# Nanobody substitutions at a helical surface of a Streptomyces acyl carrier protein

The nanobody (VHH) described here covers a largely helical surface of a Streptomyces acyl carrier protein, where acidic side chains lie among exposed hydrophobic residues and a few arginines. All structures and binding changes are computational predictions, not experimental observations.

Target sequence: MNAAEVVNTLLVQRFGVAPADITHETPLRTLRLDSLALEELRVLIEERLDIDLDEVSLTPRNTVGQLVTAVDGNVPA

Starting binder sequence: QLQLVESGGGLVQAGGSMRLSCAASRNISRTAMGWHRQAPGKQRELVAKILRRATDYADSVKGRFTISRDNTKNTVYLQMNSLKVEDTAVYYCAAEENFGVWAYWGQGTQVTVSS

Numbering is sequential along each chain and follows no antibody scheme. The surface includes target residues S35, L36, E39, E40, R42, V43, L44 and E46, with target R14 and the loop residues D52 and D54 nearby. Each mutant is made from and compared with the baseline, the best design so far, which is initially the starting binder.

## D56P

The binder is changed by D56P in CDR2, and a large impairment of binding is predicted. The aspartate only grazes target L36, yet the mutant cannot be placed confidently on the target. So slight a contact does not explain the loss; proline may instead distort the neighbouring backbone.

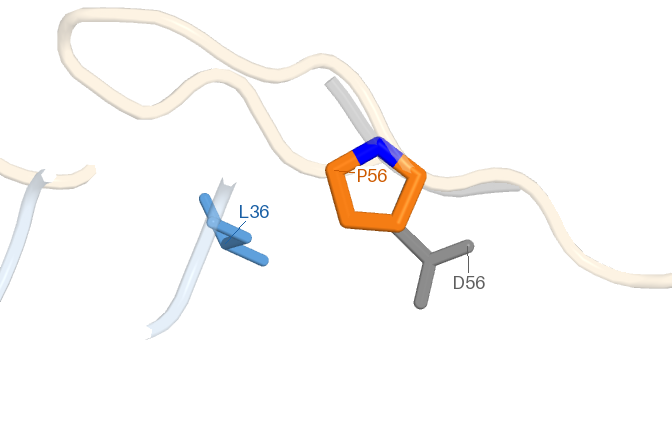
D56P is overlaid on the baseline pose near target L36, with the old side chain gray, the new one orange and target residues blue. Here and below, any dashes link polar atoms that lie close in one sampled model; a bond that most other predictions lack is treated as absent in the text.

## R30L

Taken alone, the R30L mutant is predicted to bind far less tightly than the baseline. R30, in CDR1, rests against target E46 and forms a salt bridge with it, whereas the mutant has no reliable pose. Leucine retains some aliphatic bulk but lacks the positive charge this acidic patch probably requires.

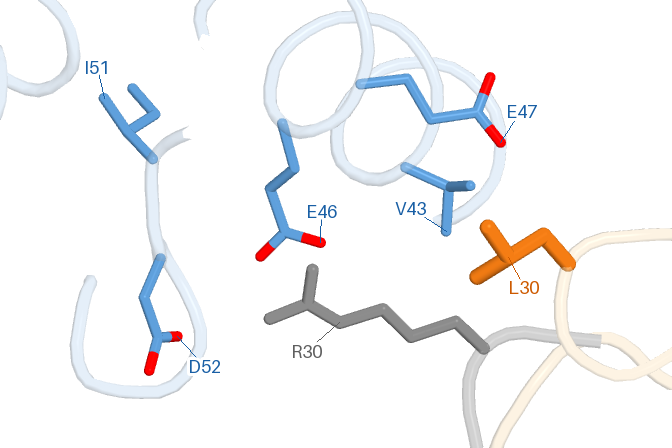
R30L is shown with target V43, E46, E47, I51 and D52.

## K49R

Under K49R, interaction with the target is expected to be strongly disfavoured. The CDR2 lysine lies against target L36 and pairs with target E40, but no dependable complex emerges with arginine. Since the charge is preserved, the larger, flat guanidinium group may simply fit poorly.

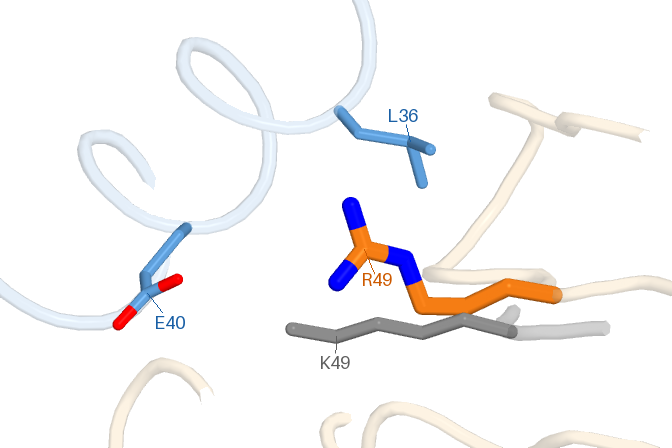
K49R is shown beside target L36 and E40.

## A54D

The substitution A54D brings a severe computed impairment of binding. In CDR2, the alanine nestles against target S35, L36 and E39, while the mutant's placement is uncertain. Aspartate plausibly crowds this site and also puts a negative charge beside target E39.

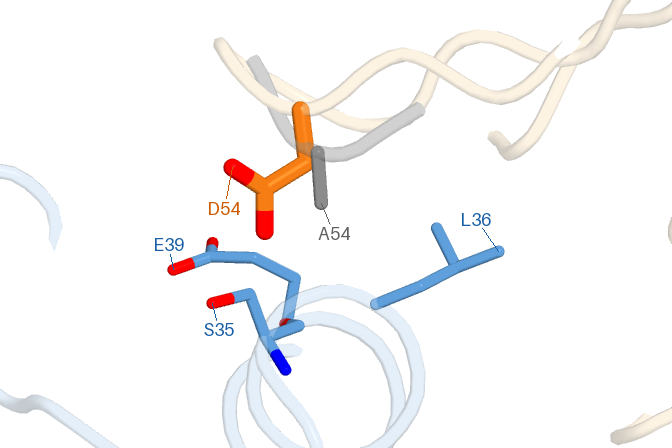
A54D is shown with target S35, L36 and E39.

## E96L

On its own, E96L is predicted to make binding much weaker. E96, in CDR3, sits near the like charge of target E40, so removing it might seem helpful, yet leucine yields no trustworthy pose. The contacts do not account for this; the glutamate may support the shape of its own loop.

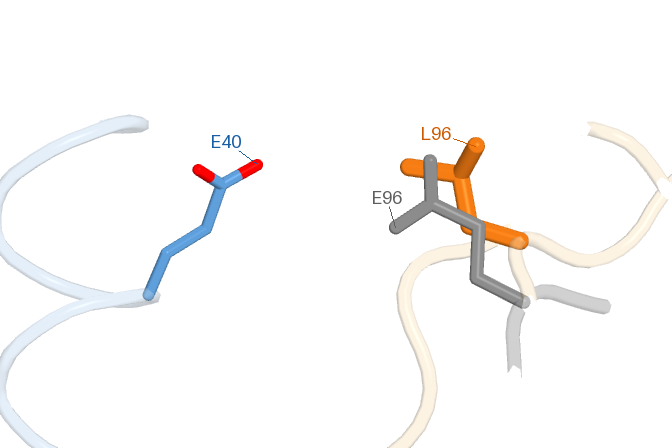
E96L is shown near target E40.

## F99H

Under F99H, the modelled interaction is essentially unaffected, and the substitution is not kept. F99, in CDR3, lies across target E40, V43 and L44. Histidine still meets target E40 and L44, which suggests that packing against target V43 from this position is dispensable in the current baseline.

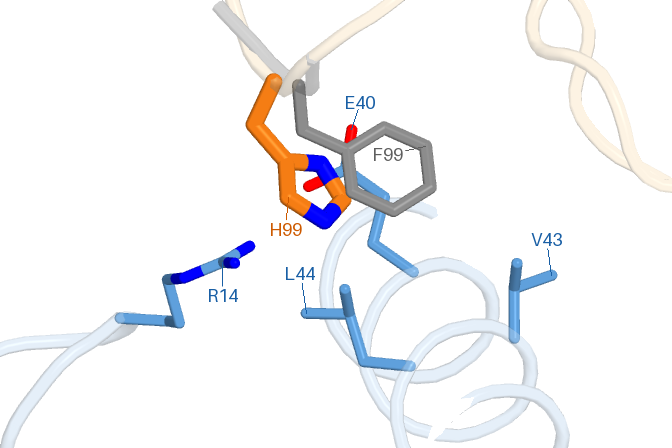
F99H is shown with target R14, E40, V43 and L44.

## F99N

The binder is changed by F99N, with little net effect on predicted binding, so the baseline stands. Asparagine gives up the ring's packing against target E40, V43 and L44 and merely brushes target R14. Binder N98 gains a backbone hydrogen bond to target R14 and a hydrogen bond to target E47, while binder R52 loses its salt bridge to target E46. These changes may roughly cancel.

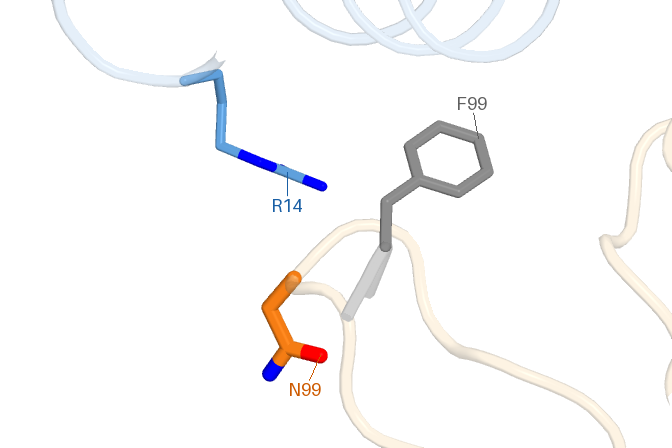
F99N is shown near target R14, with the baseline binder overlaid on the mutant pose.

## A54R

Taken alone, the A54R mutant is expected to bind far more weakly than the baseline. Alanine's fit against target S35, L36 and E39 gives way to an unresolved binding mode. A positive charge could complement target E39, but arginine is probably too large for the space.

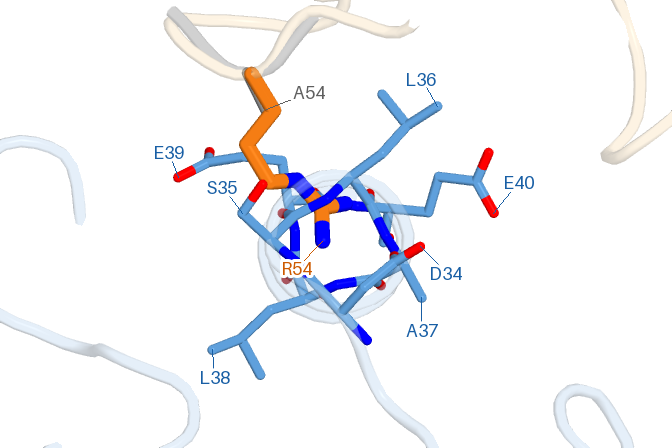
A54R is overlaid on the baseline pose beside target residues D34 through E40.

## R30Y

With R30Y, the computed interaction is heavily disfavoured. Arginine provides packing and a salt bridge at target E46, whereas tyrosine leaves the binder without a convincing placement. As with leucine, loss of the positive charge is a likely cause.

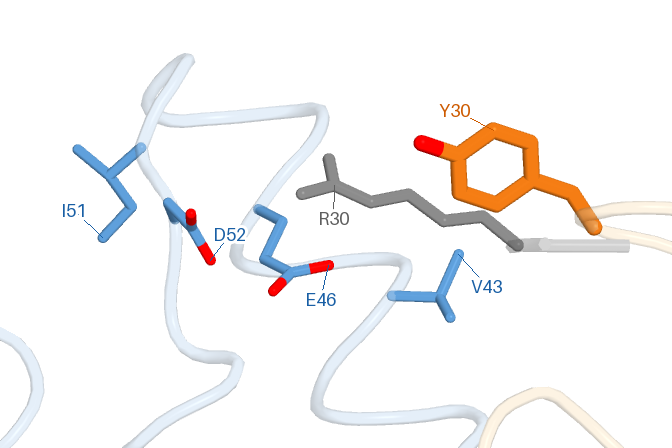
R30Y is shown with target V43, E46, I51 and D52.

## R52L

The binder is changed by R52L in CDR2, and the predicted result is enhanced binding. The arginine packs against target E39 and R42 and forms salt bridges with target E39, E46 and D54, but its charge lies close to that of target R42. Leucine keeps the packing against target E39, and binder R30 gains a salt bridge to target D54.

Relief of repulsion, together with R30 taking over an acidic partner, may outweigh the lost ion pairs. Salt bridges can contribute less than they appear to, because charged groups must shed water to form them. R52L is carried forward as the new baseline.

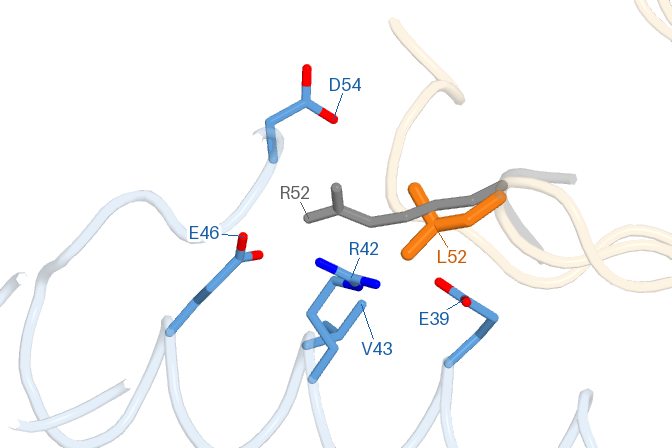
R52L is shown with target E39, R42, V43, E46 and D54.

## A54G

The A54G mutant is predicted to bind far less tightly than the new baseline. Alanine contacts target S35, L36 and E39, while glycine gives no reliable complex. Crowding cannot be responsible here, so lost methyl packing or a more flexible CDR2 is the likelier cause.

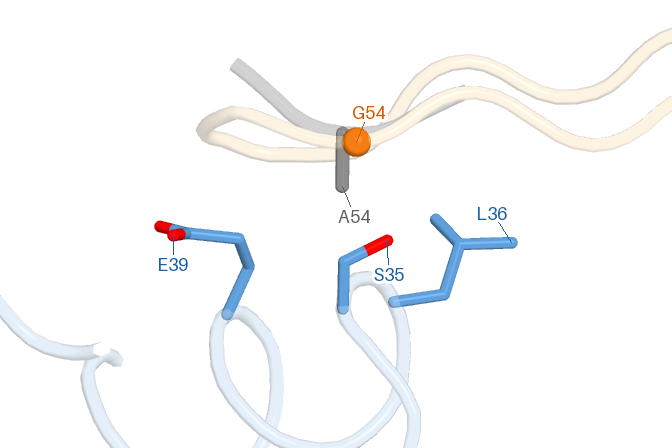
A54G is overlaid on the baseline pose with target S35, L36 and E39.

## A54Y

Under A54Y, the modelled interaction is sharply disfavoured. Where alanine sits closely against target S35, L36 and E39, tyrosine finds no well-defined arrangement. Its ring presumably needs more room than the target helix leaves.

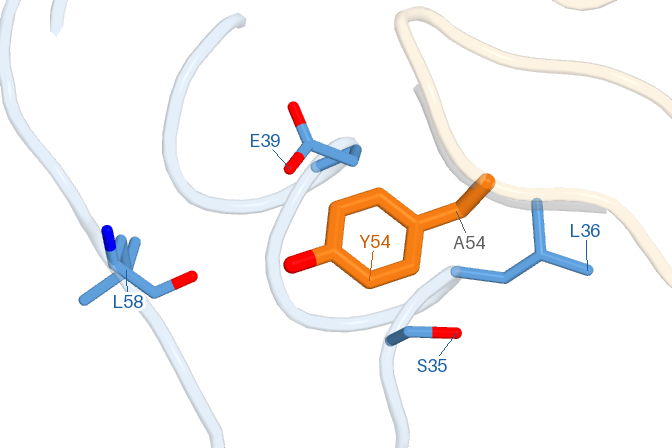
A54Y is overlaid on the baseline pose with target S35, L36, E39 and L58.

## N98D

The CDR3 substitution N98D has no appreciable effect on computed binding and is not retained. A glancing contact with target R14 becomes a salt bridge. The attraction may be offset by the cost of desolvating aspartate or of adding negative charge near an acidic target.

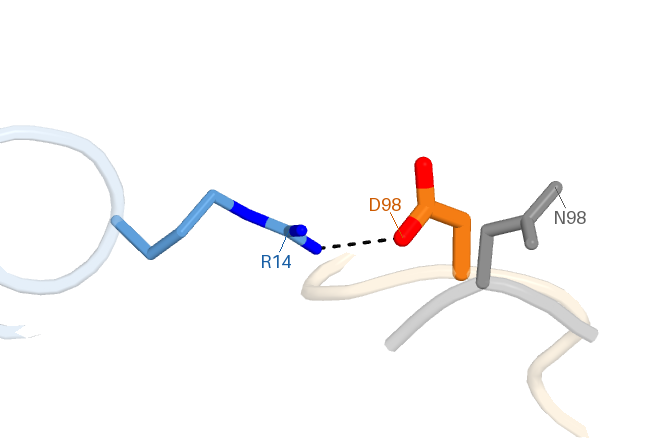
N98D is shown beside target R14.

## A54H

On its own, A54H is expected to weaken binding greatly. The mutant cannot be positioned with confidence, in contrast to alanine's fit against target S35, L36 and E39. Histidine is smaller than tyrosine but apparently still too bulky.

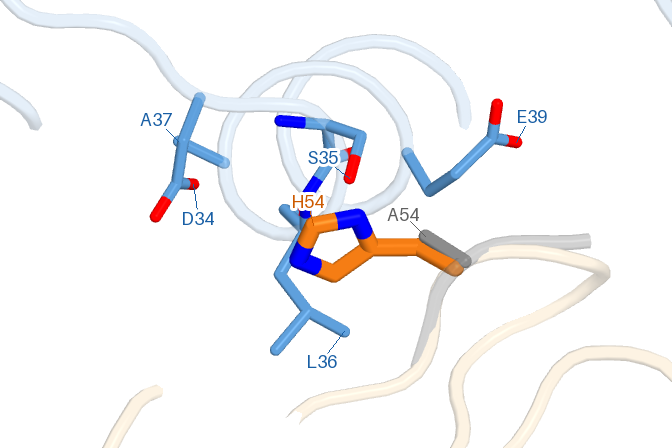
A54H is overlaid on the baseline pose with target D34, S35, L36, A37 and E39.

## R30Y

Under R30Y, now combined with R52L, interaction is again predicted to be strongly disfavoured. In this baseline, binder R30 forms salt bridges with target E46, D52 and D54, whereas the mutant has no credible pose. A neutral phenol seems a poor replacement amid these carboxylates.

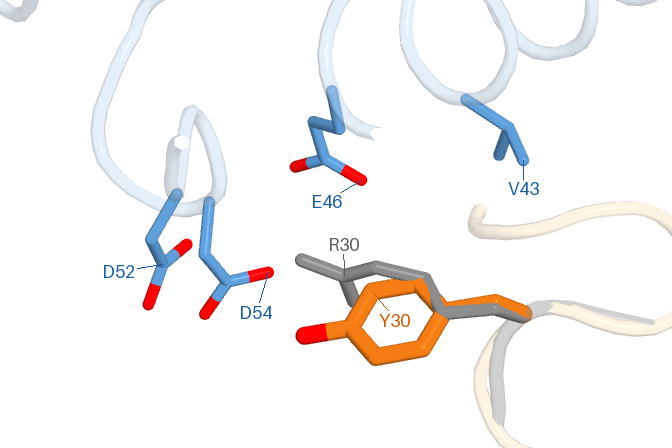
R30Y is overlaid on the baseline pose with target V43, E46, D52 and D54.

## L51N

The binder is changed by L51N in CDR2, and modelled binding is severely impaired. Leucine rests against target E39 and E40, while asparagine leaves the complex poorly defined. Glutamates have nonpolar methylene groups below their charged tips, and these probably suit leucine better than a polar amide.

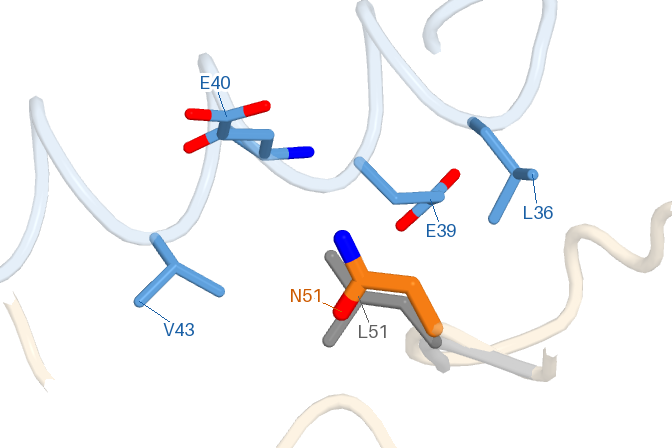
L51N is overlaid on the baseline pose with target L36, E39, E40 and V43.

## G100R

The G100R mutant is predicted to bind more tightly than the baseline. The CDR3 glycine makes no consistent target contact, and arginine only skims target R14, while binder R30 gains packing against target V43. The direct contact does not explain the improvement. A less flexible loop or general attraction to the acidic target could contribute. G100R joins R52L in the baseline.

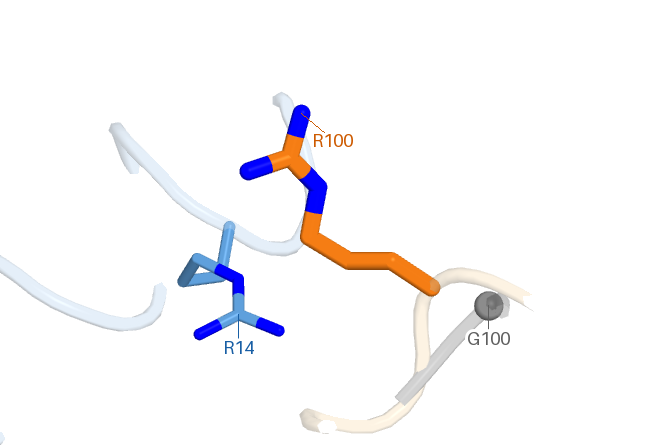
G100R is shown near target R14.

## F99M

Under F99M, the computed interaction is disfavoured, and phenylalanine stays. Methionine preserves packing against target V43 and L44 but loses it at target E40, which now has the like charge of binder E96 nearby. That repulsion may contribute. Lost packing alone is an incomplete explanation, since asparagine is tolerated here, albeit in an earlier baseline.

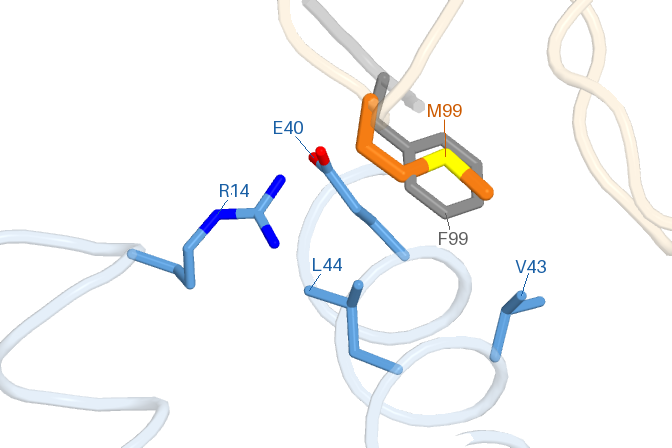
F99M is shown with target R14, E40, V43 and L44.

## R30Y

The R52L/G100R baseline is changed by R30Y, and a large impairment of binding is predicted. Binder R30 now lies against target V43 as well as pairing with target E46, D52 and D54. Tyrosine again gives no dependable placement, consistent with a need for positive charge, and is not kept.

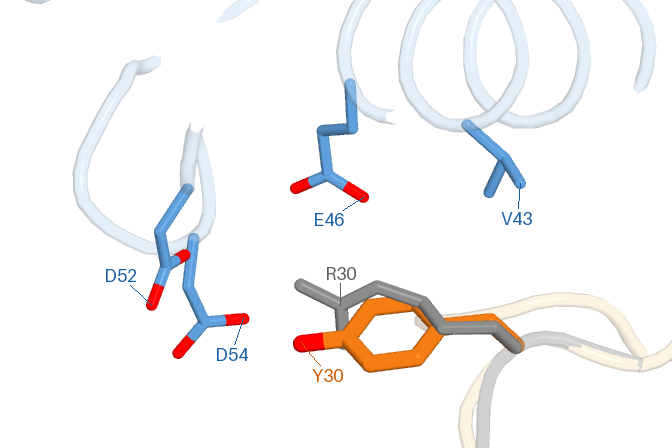
R30Y is overlaid on the baseline pose beside target V43, E46, D52 and D54.

## The resulting design

The best design overall is R52L/G100R. Its predicted binding is far better than that of the starting binder, and its interface is modelled with moderate confidence.

Final binder sequence: QLQLVESGGGLVQAGGSMRLSCAASRNISRTAMGWHRQAPGKQRELVAKILLRATDYADSVKGRFTISRDNTKNTVYLQMNSLKVEDTAVYYCAAEENFRVWAYWGQGTQVTVSS

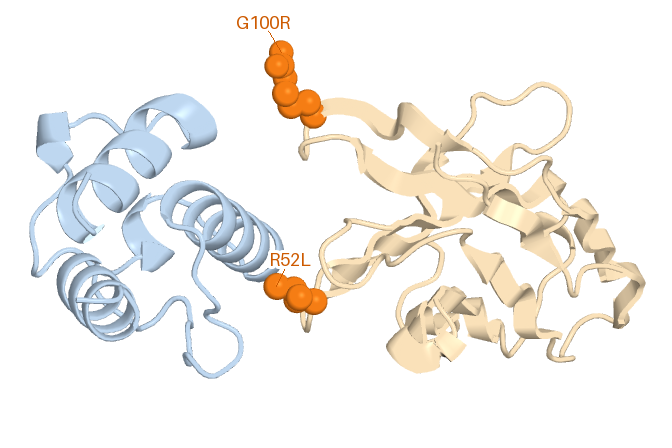
The whole complex shows the target in pale blue and the binder in pale orange, with the R52L/G100R side chains as orange spheres.

## What the predictions favour at this surface

The predictions favour arginine at binder position 30, where it reaches target E46, D52 and D54 and lies against target V43. In CDR2, they favour lysine at 49 against target L36, leucine at 51 against target E39 and E40, and leucine at 52 against target E39 and V43. Binder position 54 appears to need alanine, as glycine and every larger residue tried fare much worse. Binder R53 pairs with target D54 near the like charge of target R42, but its contribution is untested.

Parts of CDR3 are more permissive. Binder N98 makes a backbone hydrogen bond to target R14, and aspartate there offers no predicted advantage. Binder F99 covers target E40, V43 and L44; histidine and asparagine are tolerated in the starting design, whereas methionine is unfavourable in the final one. Arginine is preferred to glycine at binder position 100, possibly for indirect reasons.

The predictions argue against neutral replacements for binder R30, any change in size at A54, a polar amide at L51, and the substitutions K49R, D56P and E96L. Although the surface is acidic, positive charge is not favoured everywhere: it suits the cluster around target E46, while close nonpolar packing is preferred beside target E39.